# A two-helix minibinder against an HxlR-type domain

The target was an HTH hxlR-type domain-containing protein from Streptomycetaceae.

Target sequence: MEVISGKWKVLVLWALRDQARRFGDLRRQVPGVSEKVLIQQLRELEADGIVLRETYDEAPLRVEYSLTEDGLALELALRPLGAWGRGRLPVQASDAS

Starting binder: SEKKKELEELLRALKESEKQAKEKIREIKKNSKNGDNKKRAIKLISILEEFIKYFKRQQREVEEELKKLQ

Backbone model:
């Protein structure tokens, strides 16, 4: 559980490095994560002061996630792994299966 | 081989992120000695330490896989 949690947090921080994102957009930026797991990761990151969740008074309600100052500091330390995970290994032998 | 090359790149990224996390901890410790935000610093250091544990575990797994490919 803890190991899986670290993987997702690295990718979430990477996805938020340069802009705030709505939940659906963030999920698309973190391939393979389930909705339930992403919600849990965001709750933990918000509780730790790493992610800021902002609610805009609109209909429907708009919610965006972004990095706090501490979150940016953390993301910078994790950036080498985030960059590798995002951009390097798209397809294994095409059929991998 | 492609798999060996992929694993070597991953290992390099894991080691670099571990190095960066350790450097950040040292930086935070220096700054918190002079500031009022010691509680925030302790929390952030704890989070960085958890990631370092994760990186070290992943490094061991990747190193074991690389040995199988020799």
């Amino acid at each position: 559980m803890e190991v899986i949690s670290g993987k997702w947090k690295v990718l979430v921080l990477w996805a938020l490095r340069d802009q705030a994102r709505r939940f659906g957009d963030l999920r698309r930026q973190v391939p393979g994560v389930s909705e339930k797991v992403l919600i849990q990761q965001l709750r933990e990151l918000e509780a730790d002061g790493i992610v800021l969740r902002e609610t805009y008074d609109e209909a429907p309600l708009r919610v965006e996630y972004s990095l706090t100052e501490d979150g940016l500091a953390l993301e910078l330390a994790l950036r080498p792994l985030g960059a590798w995970g995002r951009g390097r290994l798209p397809v294994q032998a095409s059929d991998a299966s | 081989s492609e798999k060996k090359k992929e694993l070597e790149e991953l290992l390099r990224a894991l080691k670099e992120s571990e190095k960066q996390a350790k450097e950040k901890i040292r930086e935070i410790k220096k700054n918190s000695k002079n500031g009022d935000n010691k509680k925030r610093a302790i929390k952030l250091i704890s989070i960085l330490e958890e990631f370092i544990k994760y990186f070290k575990r992943q490094q061991r797994e990747v190193e074991e896989e690389l040995k199988k490919l020799q």

All structures and binding effects described here were computed, not measured.

## The target's N-terminus and the surface around its L74

E6Q+E50Q+R57H was predicted to strengthen binding and became the template. On binder helix 2, E50 had sat near the target's like-charged E2, whereas neutral Q50 hydrogen-bonded to target S5 and K9. H57 packed on target V3, where arginine had made no steady contact. On helix 1, Q6 exchanged packing on target L89 for a backbone hydrogen bond with target W84. Relief of charge repulsion plausibly helped, but the edits were not tested separately.

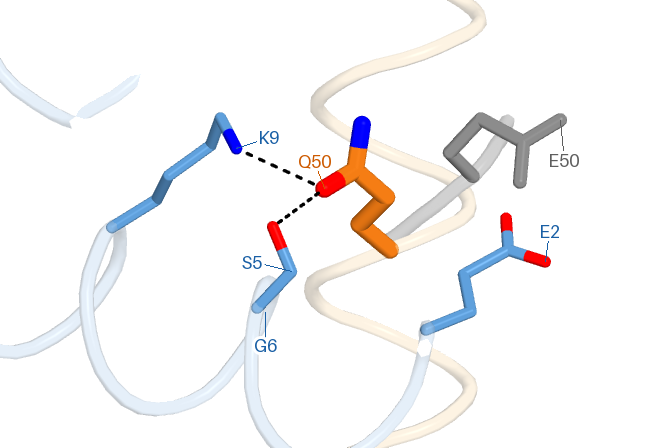
E50Q beside target E2, S5, G6 and K9, with the old side chain gray, the new one orange and target residues blue. Here and below, any dashes link polar atoms that lie close in one sampled model; the description keeps to bonds found in a majority of the models.

K24Q, on helix 1, was predicted to weaken binding. Lysine had packed on target A73, while the shorter glutamine only grazed target A73, L76 and A77. Binder Q50 also lost its hydrogen bond to target S5.

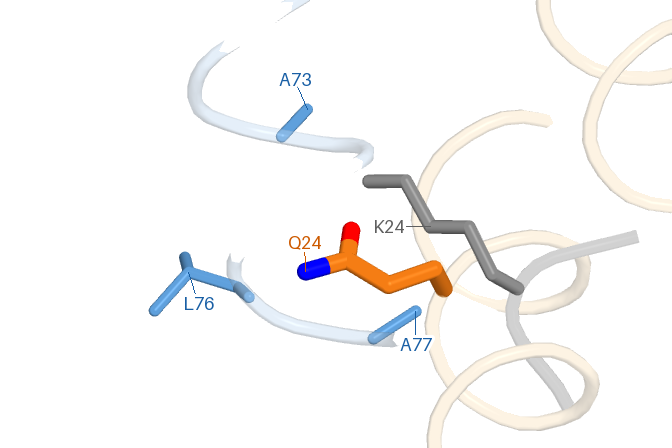
K24Q with target A73, L76 and A77.

With I47V, on helix 2, the complex was predicted to be stabilized, and this design became the template. Valine kept isoleucine's contacts with target D48, I50 and L74, and binder S17 gained packing on target L81, although Q6 lost its hydrogen bond. The smaller branched side chain may have let the helices settle more comfortably.

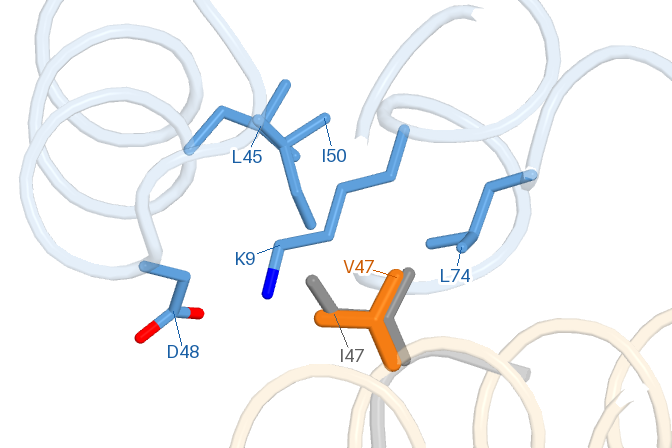
I47V among target K9, L45, D48, I50 and L74.

Q20I was predicted to diminish binding. Both side chains at this helix 1 position packed on target A77 and P80, so the contacts did not explain the loss.

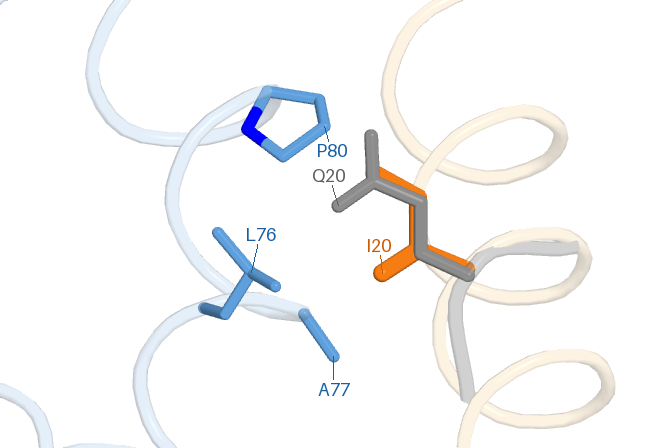
Q20I near target L76, A77 and P80.

F51M left predicted binding about the same and was not kept. Methionine retained the ring's packing on target V10, L13 and L78, though not on K9. This patch facing helix 2 seemed to need hydrophobic bulk more than aromaticity.

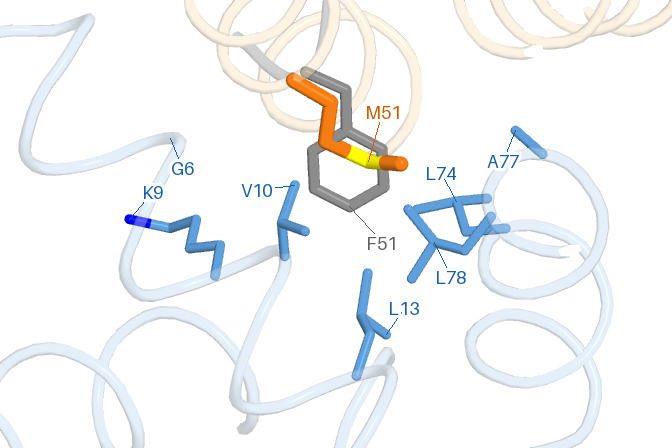
F51M with target G6, K9, V10, L13, L74, A77 and L78.

Q20I+K24Q+N37D was predicted to have little effect, so the template stayed. I20 again packed on target A77 and P80, Q24 hydrogen-bonded to the backbone of target A73, and loop position 37 made no steady contact before or after. Q20I and K24Q had each been unfavorable in isolation, so their costs apparently depended on context.

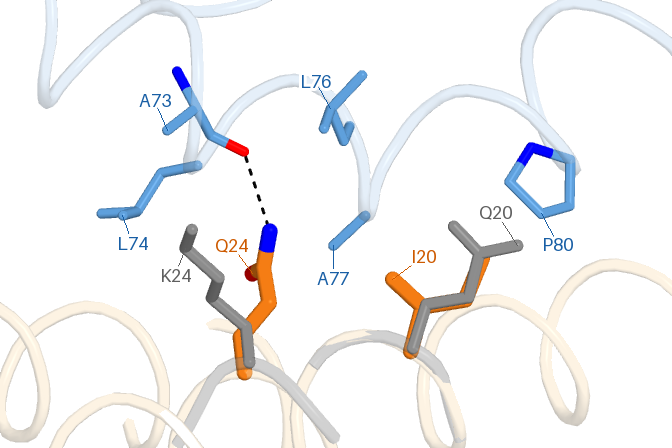
Q20I and K24Q alongside target A73, L74, L76, A77 and P80.

Predicted binding also held steady with R40I+Q50L+E65P, which was not adopted. I40 gave up arginine's salt bridge and scarcely reached target D70. L50 replaced glutamine's hydrogen bonds with packing on target E2 and K9, and position 65 stayed clear of the target. Those polar interactions seemed dispensable, unless one edit compensated for another.

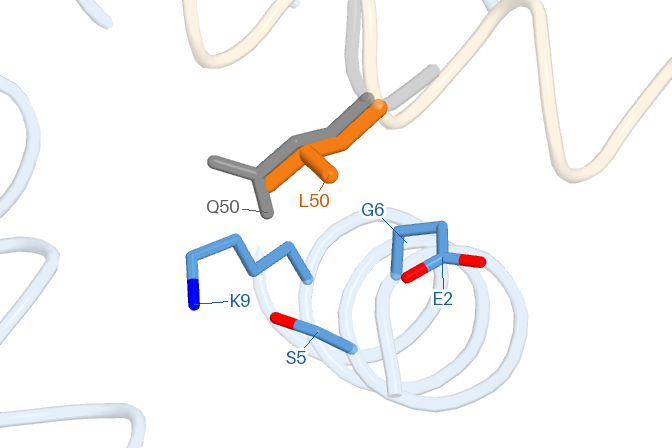
Q50L beside target E2, S5, G6 and K9.

K3G+L48M+K53R was predicted to destabilize the complex severely. L48 had packed on target L74, but methionine only brushed L74 and A77, and binder L44 and V47 also lost L74. R53 dropped lysine's contact with target M1, while position 3 had no steady contact in either form. A loosened hydrophobic cluster was a plausible cause, though glycine could also have frayed helix 1.

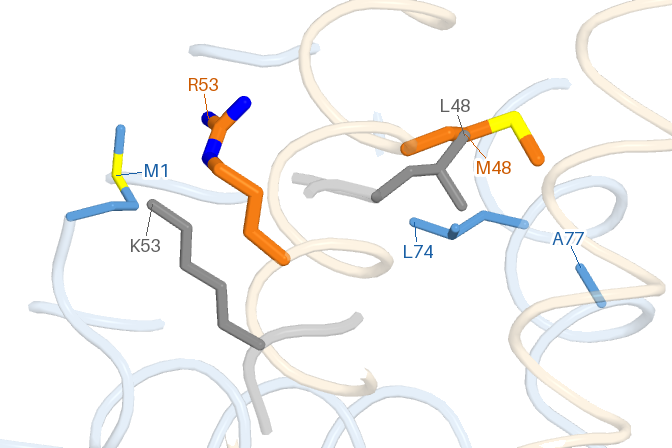
L48M and K53R with target M1, L74 and A77.

## The rim at target P90

E61K made no appreciable difference to predicted binding and was set aside. Glutamate had only skimmed target P90, and lysine found no steady partner, suggesting that charge mattered little this far along helix 2.

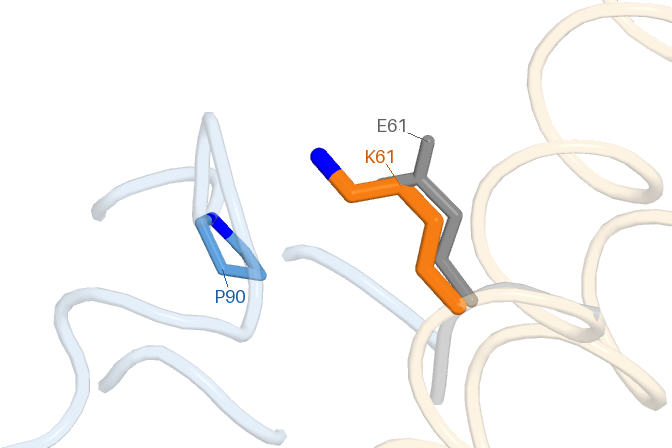
E61K near target P90.

Q58R likewise left the complex's predicted stability unchanged, and the template stood. Glutamine had packed on target P90, whereas arginine made no lasting contact. This peripheral packing apparently contributed little.

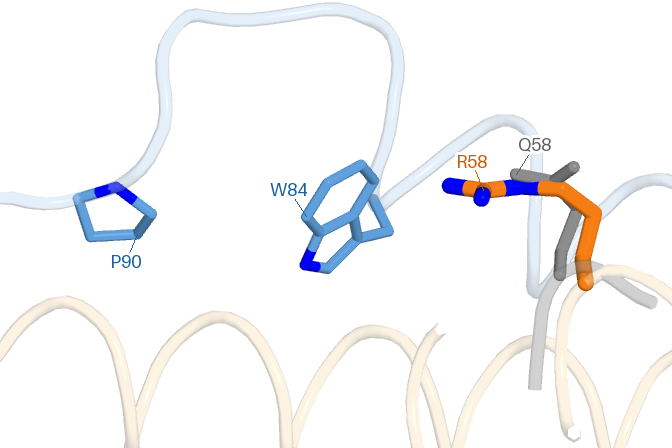
Q58R with target W84 and P90.

## The central surface and the binder's helix ends

L48F was predicted to weaken binding greatly. Phenylalanine still packed on target L74, but binder L44 lost target I50 and L74, and V47 lost L74. The ring may have displaced its neighbors. Since the methionine design had also fared poorly, leucine's particular shape seemed to suit this site.

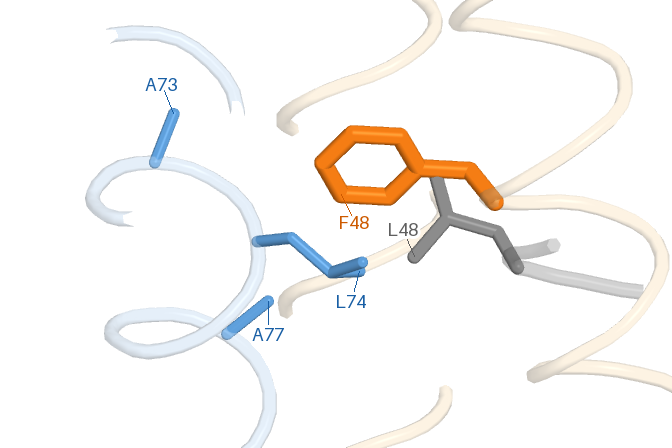
L48F against target A73, L74 and A77.

For L14Y+Y54Q+E65Y, a large destabilization of the complex was predicted. The binder shifted, and Q54 kept none of tyrosine's packing on target G6, K7 and L89. Y14 packed on target L81 as leucine had, and position 65 remained out of contact. Losing a broad ring that could lie over target G6 was a likely contributor, though added bulk at position 14 could also have mattered.

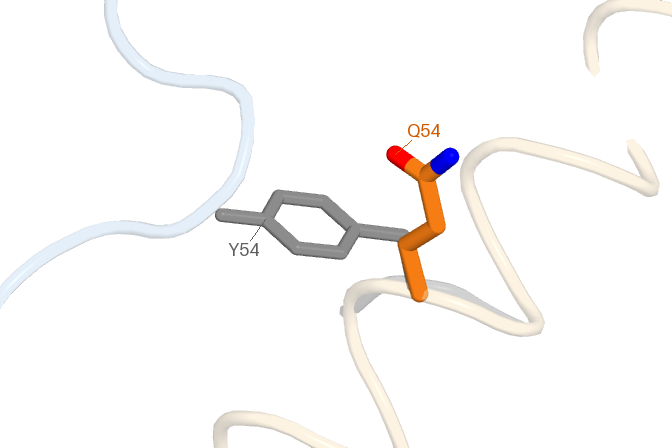
Y54Q, with the old binder laid onto the new pose and no target residue close enough to draw.

Q20F was predicted to be roughly neutral and was not carried forward. The ring packed on target A77 and P80, just as glutamine had. Neither it nor isoleucine offered a gain, so this edge apparently did not reward extra hydrophobicity.

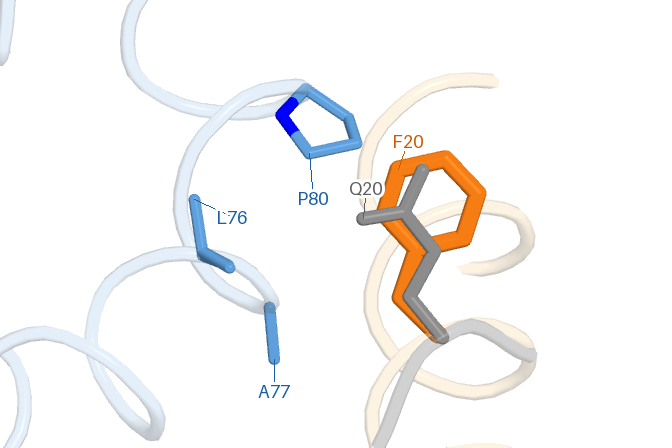
Q20F near target L76, A77 and P80.

L7I+R40H+Y54R was predicted to diminish binding sharply. The binder again moved, and R54 traded tyrosine's packing for a position near the like-charged target K9. H40 replaced the salt bridge to target D70 with a hydrogen bond, and position 7 had no steady contact either way. An earlier design had tolerated losing that bridge, which pointed toward Y54R without isolating it.

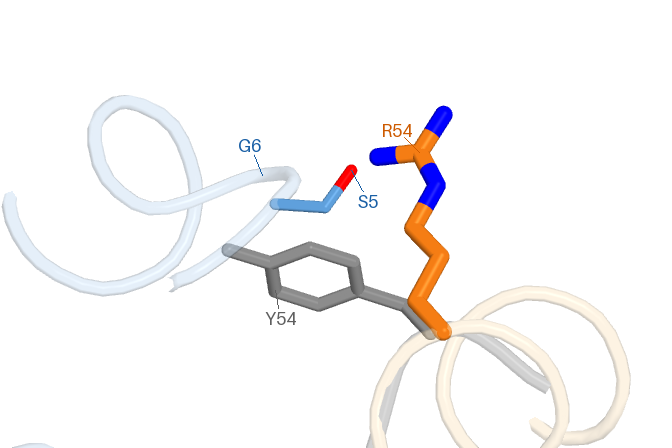
Y54R near target S5 and G6, with the old binder laid onto the new pose.

L44V hardly altered predicted binding, so the template kept leucine. Valine still packed on target D70 and L74, but both it and binder V47 lost target I50. Contact with I50 therefore seemed expendable when the packing on L74 survived.

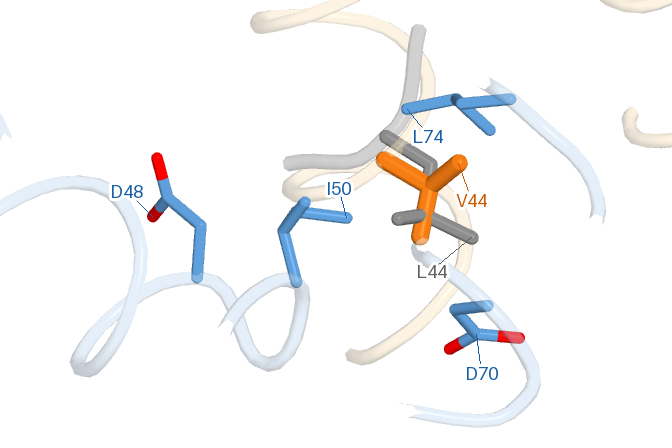
L44V with target D48, I50, D70 and L74.

With S17W, binding was predicted to weaken substantially. Serine on helix 1 had hydrogen-bonded to the backbone of target A77 and packed on target L81. Tryptophan reached target W14, L78 and L81 and bonded to the L78 backbone, but the binder shifted. Its A13 and L14 lost target L81, and its V47 lost target L74. The indole was probably too large for such a close approach.

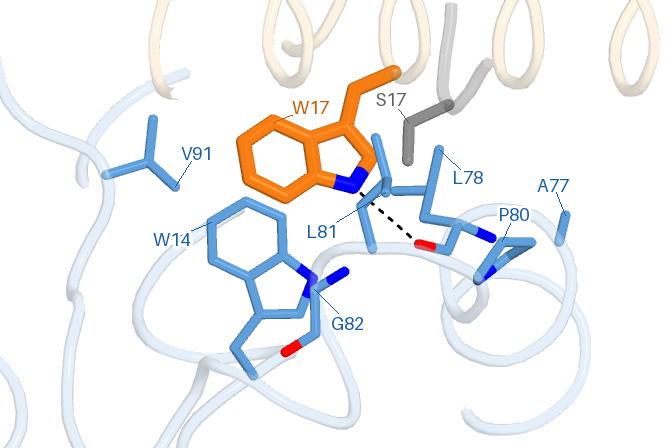
S17W among target W14, A77, L78, P80, L81, G82 and V91.

K3W was predicted to destabilize the complex markedly, although neither side chain made steady contact with the target. Binder S17 lost target L81, and binder L44 lost target I50 and L74. The contacts did not reveal how an edit near the start of helix 1 caused this.

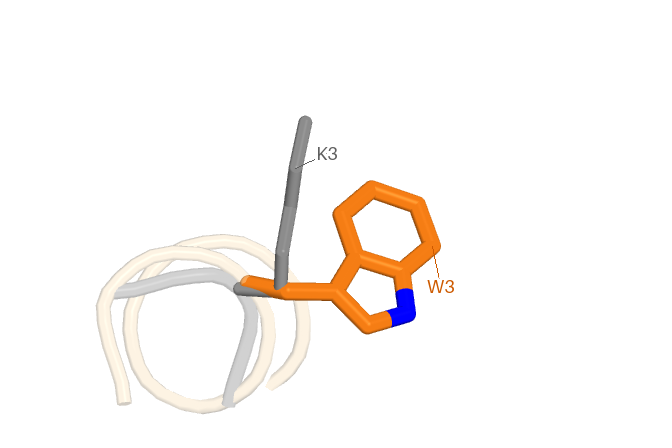
K3W, with the old binder laid onto the new pose and no target residue close enough to draw.

## What the target favors

The best design carried E6Q+I47V+E50Q+R57H. It was predicted to bind far more strongly than the starting binder, with a confidently modelled interface.

Final binder: SEKKKQLEELLRALKESEKQAKEKIREIKKNSKNGDNKKRAIKLISVLEQFIKYFKHQQREVEEELKKLQ

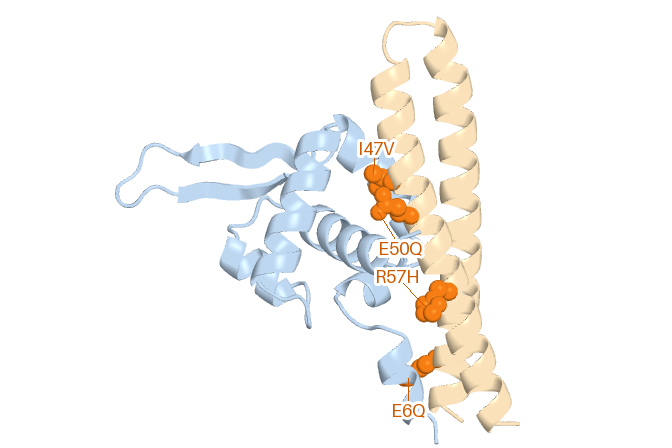
The final complex, with the target pale blue, the binder pale orange and side chains that differ from the start as orange spheres.

The predictions favored closely fitted hydrophobic side chains at the center: binder L44, V47 and L48 around target L74, and F51 and F55 over target V10 and L78. Valine was preferred to isoleucine at 47 and leucine to phenylalanine at 48, while 44 accepted valine and 51 accepted methionine. On helix 1, L10 covered target W84, A13 and L14 covered target L81, and position 17 favored a small serine able to bond to the target backbone.

Near the target's N-terminus, the predictions favored an uncharged residue at binder position 50 and tyrosine at 54, though both inferences came from combined edits. Binder Q20 and K24 were worth retaining, while positions 58 and 61 tolerated positive charge. The changes to avoid were added bulk at 17 or 48, loss of the ring at 54 and, for unexplained reasons, replacement of binder K3.